# Mutating a minibinder against CheW

The target is the chemotaxis protein CheW from Hyphomicrobiales: MSSMSAAVQMVSDVPTAGEESYFTVFAGGEAFGLSVLQAQTIFRITSVTPIPLGPADIVGLVNLRGKIVTAVSLRRRLGIPMDDVQNALAIGIEHKGENFALIVDEVGDVLTLDASMKVQIPAHFDPARSRLMTGLYKVGNLLIPALNIGALFDFTN

The starting binder is an 87-residue miniprotein: QKKKELKKLKKELFELIIKIFKYLEKHGKTFTFEFKFPPKSKKNLEKQIKFVKEAIRKLEELFEKYKNKKDGDDDDDEVYFSFRPPQ

Folding the sequences together gives this model.
């Protein structure tokens, strides 16, 4: 029963077409997928209040129309040098009841990703980066990592 | 069938959002978008479809209105759109 339940669960839990919509964001010229279901806001940052002695990946606090959100740099999470945060593009995301702003270089196109496009992450891929993705997808000739929101906003280690 | 339609509509919605964002940014305007999808539920699929269709319609209205403006006629630097589920 448990192996049949697991098989039924896999078929039932994977979307029937395995299709979900993502849009691309860019950091350092590299493209990443972010689920449209996770994005709640797209905005430009006008001012940032730094957090003294905070994690390096946290840029600071921003005020989004009365809401205080923690700004996290995708570049810094990836180990990429960061540009000035003034007028930076940010994606607003709610995670575990908290509001975050993910700072990205650009927003790209909408993509439909499904299980047939998912490829295995190479064995010697940077583990720090692989922790920040839920999967790697081949779209035409491009490899698009899908971002792991939980890992991106996990600063407890 | 209705799940497939909803997924297609969510894709169309975000394609429109990104298109509007890029258009407005190209014309010197900032676009602030706030959107919250209603909770996923099988008994709510038709309501979710109606919700997304209405969001698309309102965004298309906004886009057409803004496309008909001349550069330099606009006195606002920011375009704001917010769409939330009813109750």
């Amino acid at each position: 029963m448990s192996s049949m339940s697991a098989a039924v669960q896999m078929v039932s839990d994977v979307p029937t077409a395995g299709e979900e919509s993502y849009f691309t964001v860019f950091a350092g010229g590299e493209a990443f997928g972010l689920s449209v279901l996770q994005a709640q806001t797209i905005f430009r940052i006008t001012s940032v209040t730094p957090i003294p002695l905070g994690p390096a990946d946290i840029v600071g606090l921003v005020n989004l129309r009365g809401k205080i959100v923690t700004a996290v740099s995708l570049r810094r999470r990836l180990g990429i040098p960061m540009d000035d945060v003034q007028n930076a593009l940010a994606i607003g995301i709610e995670h575990k009841g908290e509001n975050f702003a993910l700072i990205v270089d650009e927003v790209g196109d909408v993509l439909t990703l499904d299980a047939s496009m998912k490829v295995q992450i190479p064995a010697h891929f940077d583990p720090a980066r692989s922790r920040l993705m839920t999967g790697l997808y081949k779209v035409g000739n491009l490899l698009i990592p899908a971002l792991n929101i939980g890992a991106l906003f996990d600063f407890t280690n | 069938q209705k799940k497939k339609e909803l997924k297609k509509l969510k894709k169309e919605l975000f394609e429109l959002i990104i298109k509007i964002f890029k258009y407005l940014e190209k014309h010197g305007k900032t676009f602030t978008f706030e959107f919250k999808f209603p909770p996923k539920s099988k008994k709510n699929l038709e309501k979710q479809i109606k919700f997304v269709k209405e969001a698309i319609r309102k965004l298309e209205e906004l886009f057409e209105k803004y496309k008909n403006k001349k550069d330099g006629d606009d006195d606002d630097d920011e375009v704001y759109f917010s769409f939330r589920p009813p109750q």

The site is mostly beta strand. The binder's first helix lies across target F23, V36, V107 and V110, while its first strand runs alongside target Q40 to R44.

All structures here are computed, and each mutation's effect is inferred from a model's assessment of the interface, not measured. Every step mutates the parent, the best binder so far.

## Step 1

The prediction for E25->R/E34->D/Y80->T is that binding is sharply down. No reliable complex emerges. In the parent, E25 forms a salt bridge with target R44, which arginine would probably repel. The other two mutations shorten side chains resting on target T41 and R65.

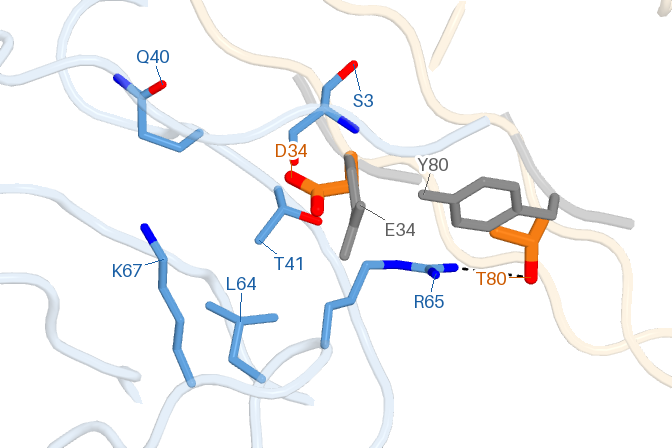
E34->D and Y80->T near target T41 and R65, with old side chains gray, new ones orange and target residues blue. Throughout, dashed lines are the polar contacts of just the one model drawn; some don't hold up in repeat predictions, and the text doesn't count them.

## Step 2

With K7->Y/F37->L/Y80->Q, binding would probably be badly compromised. The model cannot place this variant with confidence. It replaces a lysine that hydrogen-bonds to the target's E19 backbone, plus the aromatic rings covering target L37 and R65.

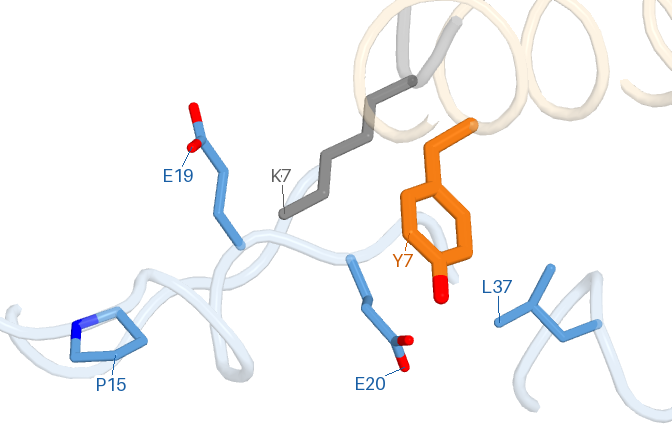
K7->Y near target E19, E20 and L37.

## Step 3

F14->I/F35->M renders the binder far less potent in the model. The parent's F14, on the helix, nestles among target F23, V36 and A39, a hydrophobic patch that isoleucine may fill poorly. Position 35 bonds to target Q40 through its backbone. With docking uncertain, neither mutation can be singled out.

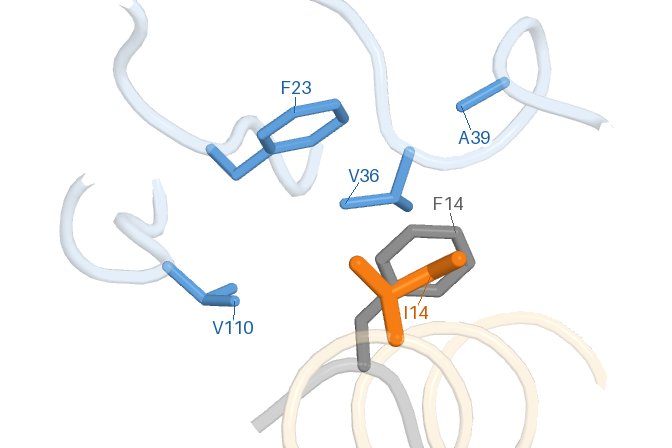
F14->I near target F23, V36 and A39.

## Step 4

The predicted affinity of K11->L/F14->L comes out far behind the parent's. Again the F14 ring goes, now along with the long lysine lying over target S21 and V110. No dependable structure results, so hydrophobicity alone may not be enough here.

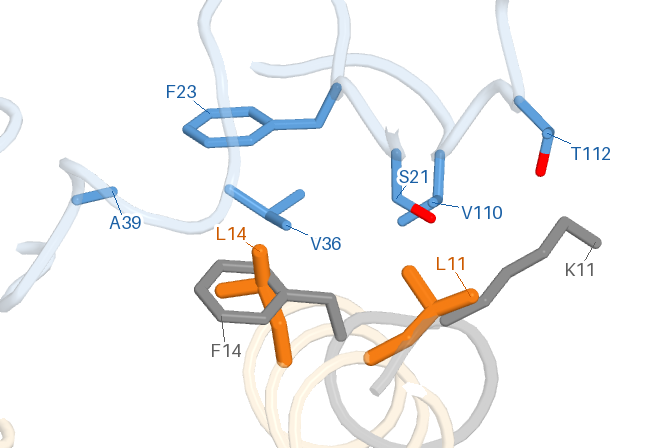
K11->L and F14->L near target S21, F23 and V110.

## Step 5

My expectation is that K11->H/E25->W/F33->H greatly weakens binding. Its placement is unresolved. Tryptophan cannot keep the salt bridge to target R44, and histidines replace both K11 and the nonpolar F33, whose backbone pairs with target I42.

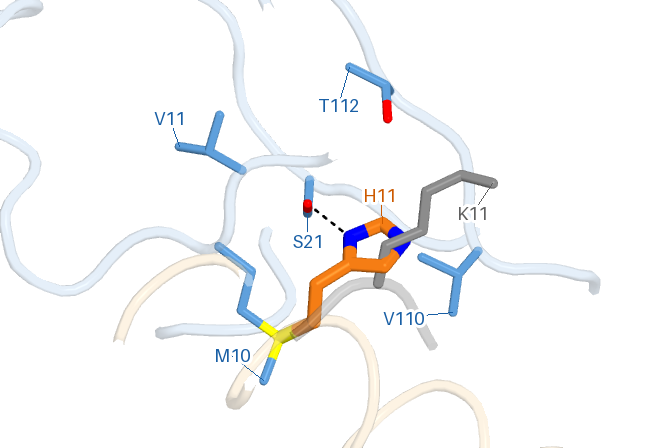
K11->H near target S21, V110 and T112.

## Step 6

For I17->E/F31->Y/F33->M, the model's call is a steep drop in binding. The parent's I17 only grazes target I42, and F31 grazes I42 and F43. Adding a charge and a hydroxyl beside these oily groups could be costly, but there is no trustworthy complex to check.

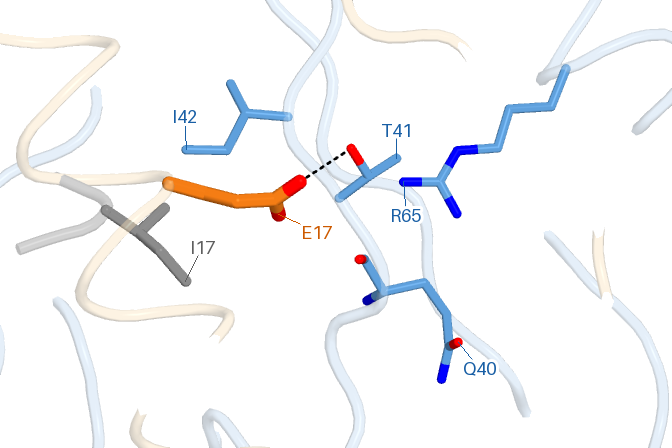
I17->E near target Q40, T41 and I42.

## Step 7

If K10->S/E25->T/F35->A were made, binding would probably suffer severely. All three side chains shrink, likely giving up contact with target L37, the salt bridge to R44 and bulk beside Q40. The model finds no convincing fit.

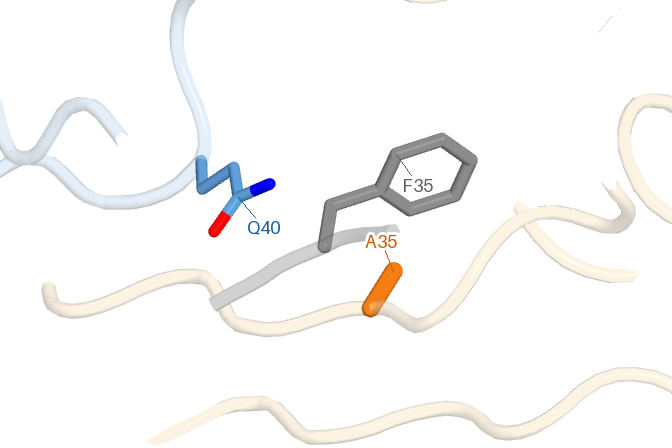
F35->A near target Q40, with the variant laid onto the parent's pose.

## Step 8

E15->F/K22->H/F37->Y is predicted to make a much less potent binder. Docking is again unreliable. The parent's K22 pairs with target D109, a salt bridge that mostly neutral histidine would struggle to keep. Contacts with target V110 and L37 are also at stake.

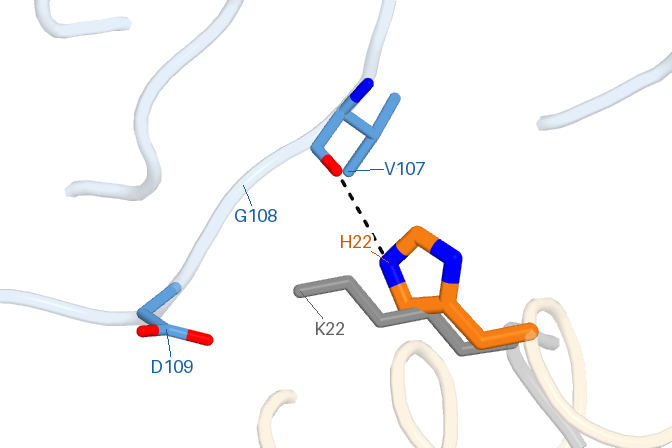
K22->H near target G108 and D109.

## Step 9

Set against the parent, K3->L/F35->I comes out ahead in predicted affinity. Position 3 has no lasting target contact before or after, and I35 keeps the backbone hydrogen bond to target Q40. Branched isoleucine may favor an extended backbone there, though the contacts don't explain the gain. Both mutations carry forward.

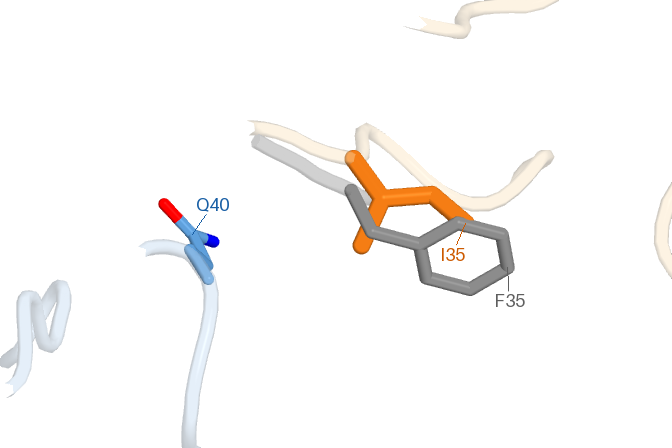
F35->I near target Q40.

## Step 10

I expect T32->V/F33->I to weaken binding greatly. V32 still rests on target F43, but I33 loses the phenylalanine's packing on target Q40 and I42, and its backbone bonds to T41 in place of I42. Binder K11 also loses a hydrogen bond to target T112. The strand pairing appears disturbed.

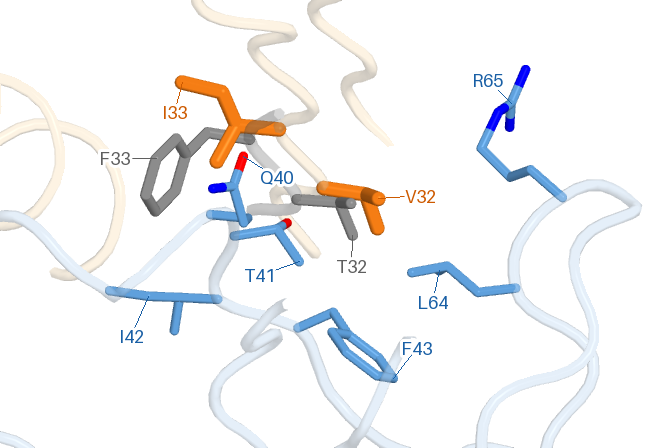
T32->V and F33->I near target T41, I42 and F43.

## Step 11

The forecast for K11->I/E15->Y/E78->Q has binding far down. Isoleucine cannot make K11's hydrogen bond to target T112, glutamine cancels the salt bridge to target R65, and tyrosine adds bulk over target V110. Without a credible complex, their shares are unclear.

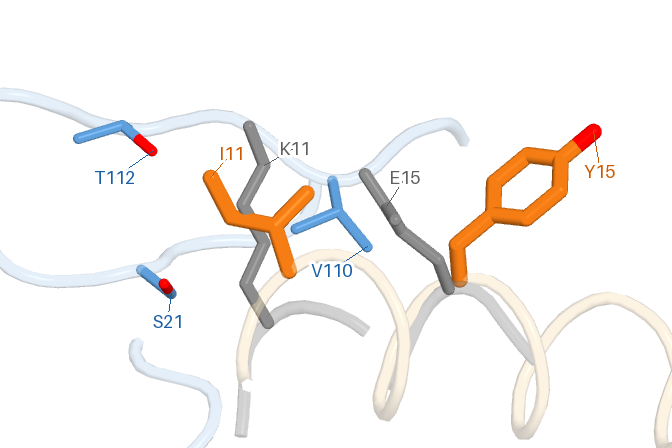
K11->I and E15->Y near target S21, V110 and T112.

## Step 12

With K7->H/K11->Q/F21->K, binding would likely be heavily compromised. H7 trades polar bonds to target E19 and E20 for contact with L37. Q11 hydrogen-bonds to target S21 but lets go of V110 and T112. K21 gains a salt bridge to target E106, yet leaves I42 and sits close to the positive R44. The new bonds seemingly cannot cover the losses.

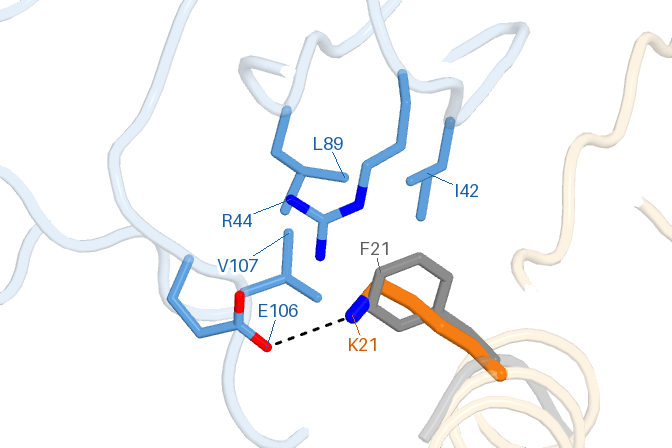
F21->K near target I42, R44 and E106.

## Step 13

E25->M/K40->I leaves the modelled binder less potent. Methionine only brushes target R44, and the helix loses packing on target V107. Binder position 40 stays clear of the target, so the missing salt bridge is the likelier cause.

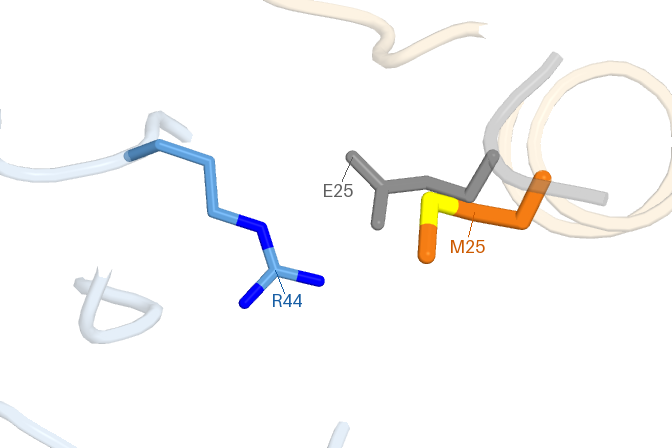
E25->M near target R44.

## Step 14

The computed affinity of F21->V/T32->V/F33->I comes out ahead of the parent's. V21 gives up target L89 and V107 but stays on I42. I33 keeps the backbone pairing with target I42, V32 reaches target L64 and R65 as well as F43, and binder F31 now packs against target I42 and F43.

Only F21->V separates this variant from step 10, so it makes the difference in this background. Perhaps a smaller helix residue leaves the strand room to settle. All three mutations carry forward.

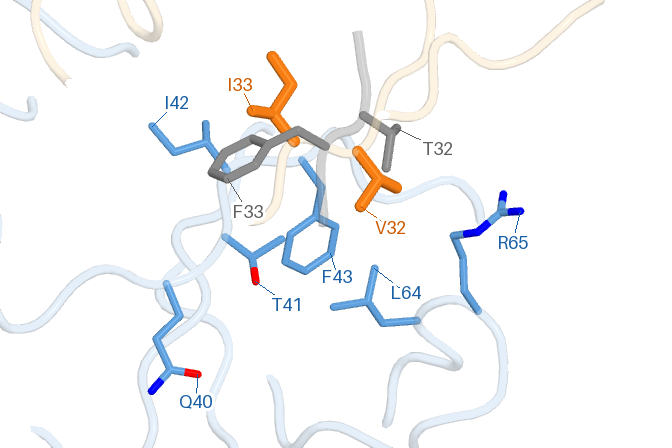
T32->V and F33->I near target I42, F43, L64 and R65.

## Step 15

My prediction is that K4->Y/I18->K/F31->Y weakens binding drastically. The model settles on no clear arrangement. Position 4 has no regular partner, but I18 covers target F23 and V107, and F31 sits among target I42, F43, R44 and L89. Burying a charge and a hydroxyl there is probably unfavorable.

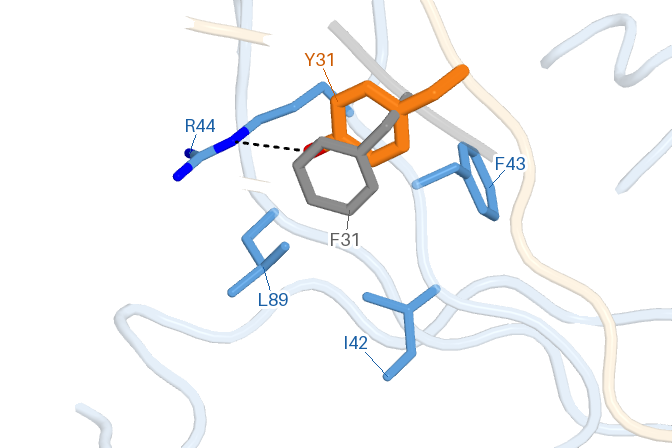
F31->Y near target I42, F43, R44 and L89.

## Step 16

The computed call for K4->R/K42->E/A55->S is that binding is up. R4 just skims target P15, E42 drops the lysine's contact with target V11, and S55 stays off the interface. These contacts explain little, but elsewhere F14 extends to target I42 and V110, and I35 to target A39. That may outweigh E34's lost polar bonds to target T41 and K67. All three mutations join the parent.

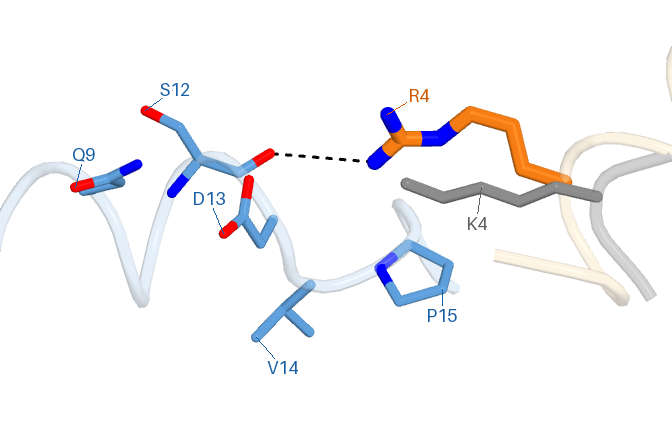
K4->R near target D13, V14 and P15.

## Step 17

If P39->E/K58->R were made, binding would probably be essentially untouched. Neither position, one in a loop and one on the second helix, engages the target before or after. The parent stays.

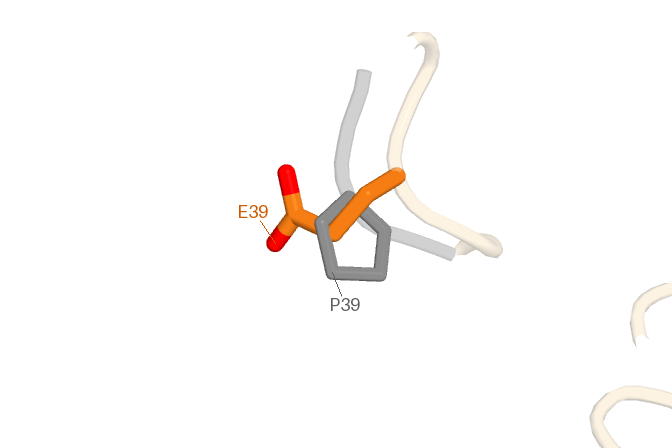
P39->E, with no target residue close enough to draw.

## Step 18

F14->M/V21->A/E34->L is expected to render the binder less potent. M14 retains target F23, V36 and V110 but loses A39 and I42. A21 still meets target I42, while L34 only grazes Q40 and T41. Binder K7 and K11 lose their links to target E20 and T112, suggesting a shifted helix.

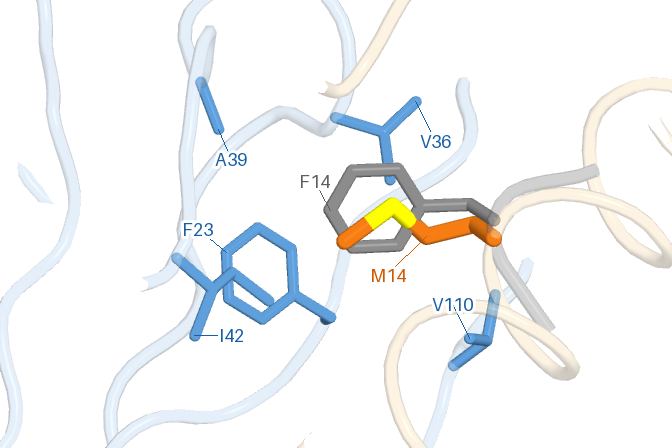
F14->M near target F23, V36, A39, I42 and V110.

## What CheW wants from a binder

The best design comes from step 16, with a confidently modelled interface and predicted binding far above the start's: QKLRELKKLKKELFELIIKIVKYLEKHGKTFVIEIKFPPKSEKNLEKQIKFVKESIRKLEELFEKYKNKKDGDDDDDEVYFSFRPPQ

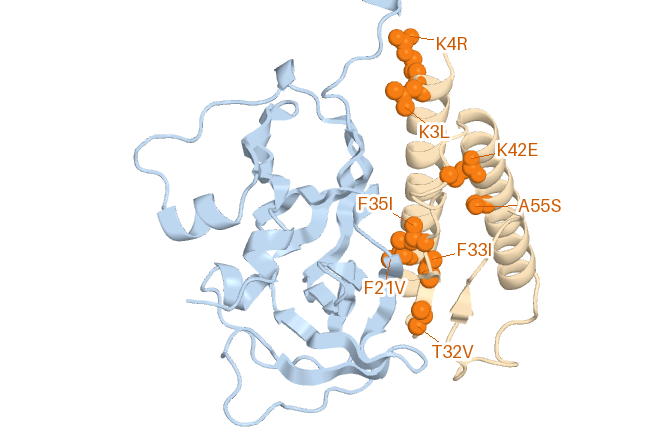
The final complex, with the target pale blue, the binder pale orange and mutated side chains as orange spheres.

The predictions favor a hydrophobic helix face, with phenylalanine at binder position 14 over target F23 and V36, and isoleucine at 18 on target V107. Beside it, binder positions 31, 33 and 35 pair their backbones with target R44, I42 and Q40. The favored side chains there are phenylalanine at 31 and branched V32, I33 and I35, with the V32/I33 pair helped by a compact valine at 21. Binder F37 and Y80 cover target L37 and R65.

Around this core, the model favors complementary polar groups: binder E25 and E78 with target R44 and R65, binder K7 and K22 with target E20 and D109, and binder K11 with target T112.

The predictions argue against replacing F14, K11 or E25, putting positive charge beside target R44, or adding polar groups to the hydrophobic core. These mutations all came in combinations, so each warning is an inference.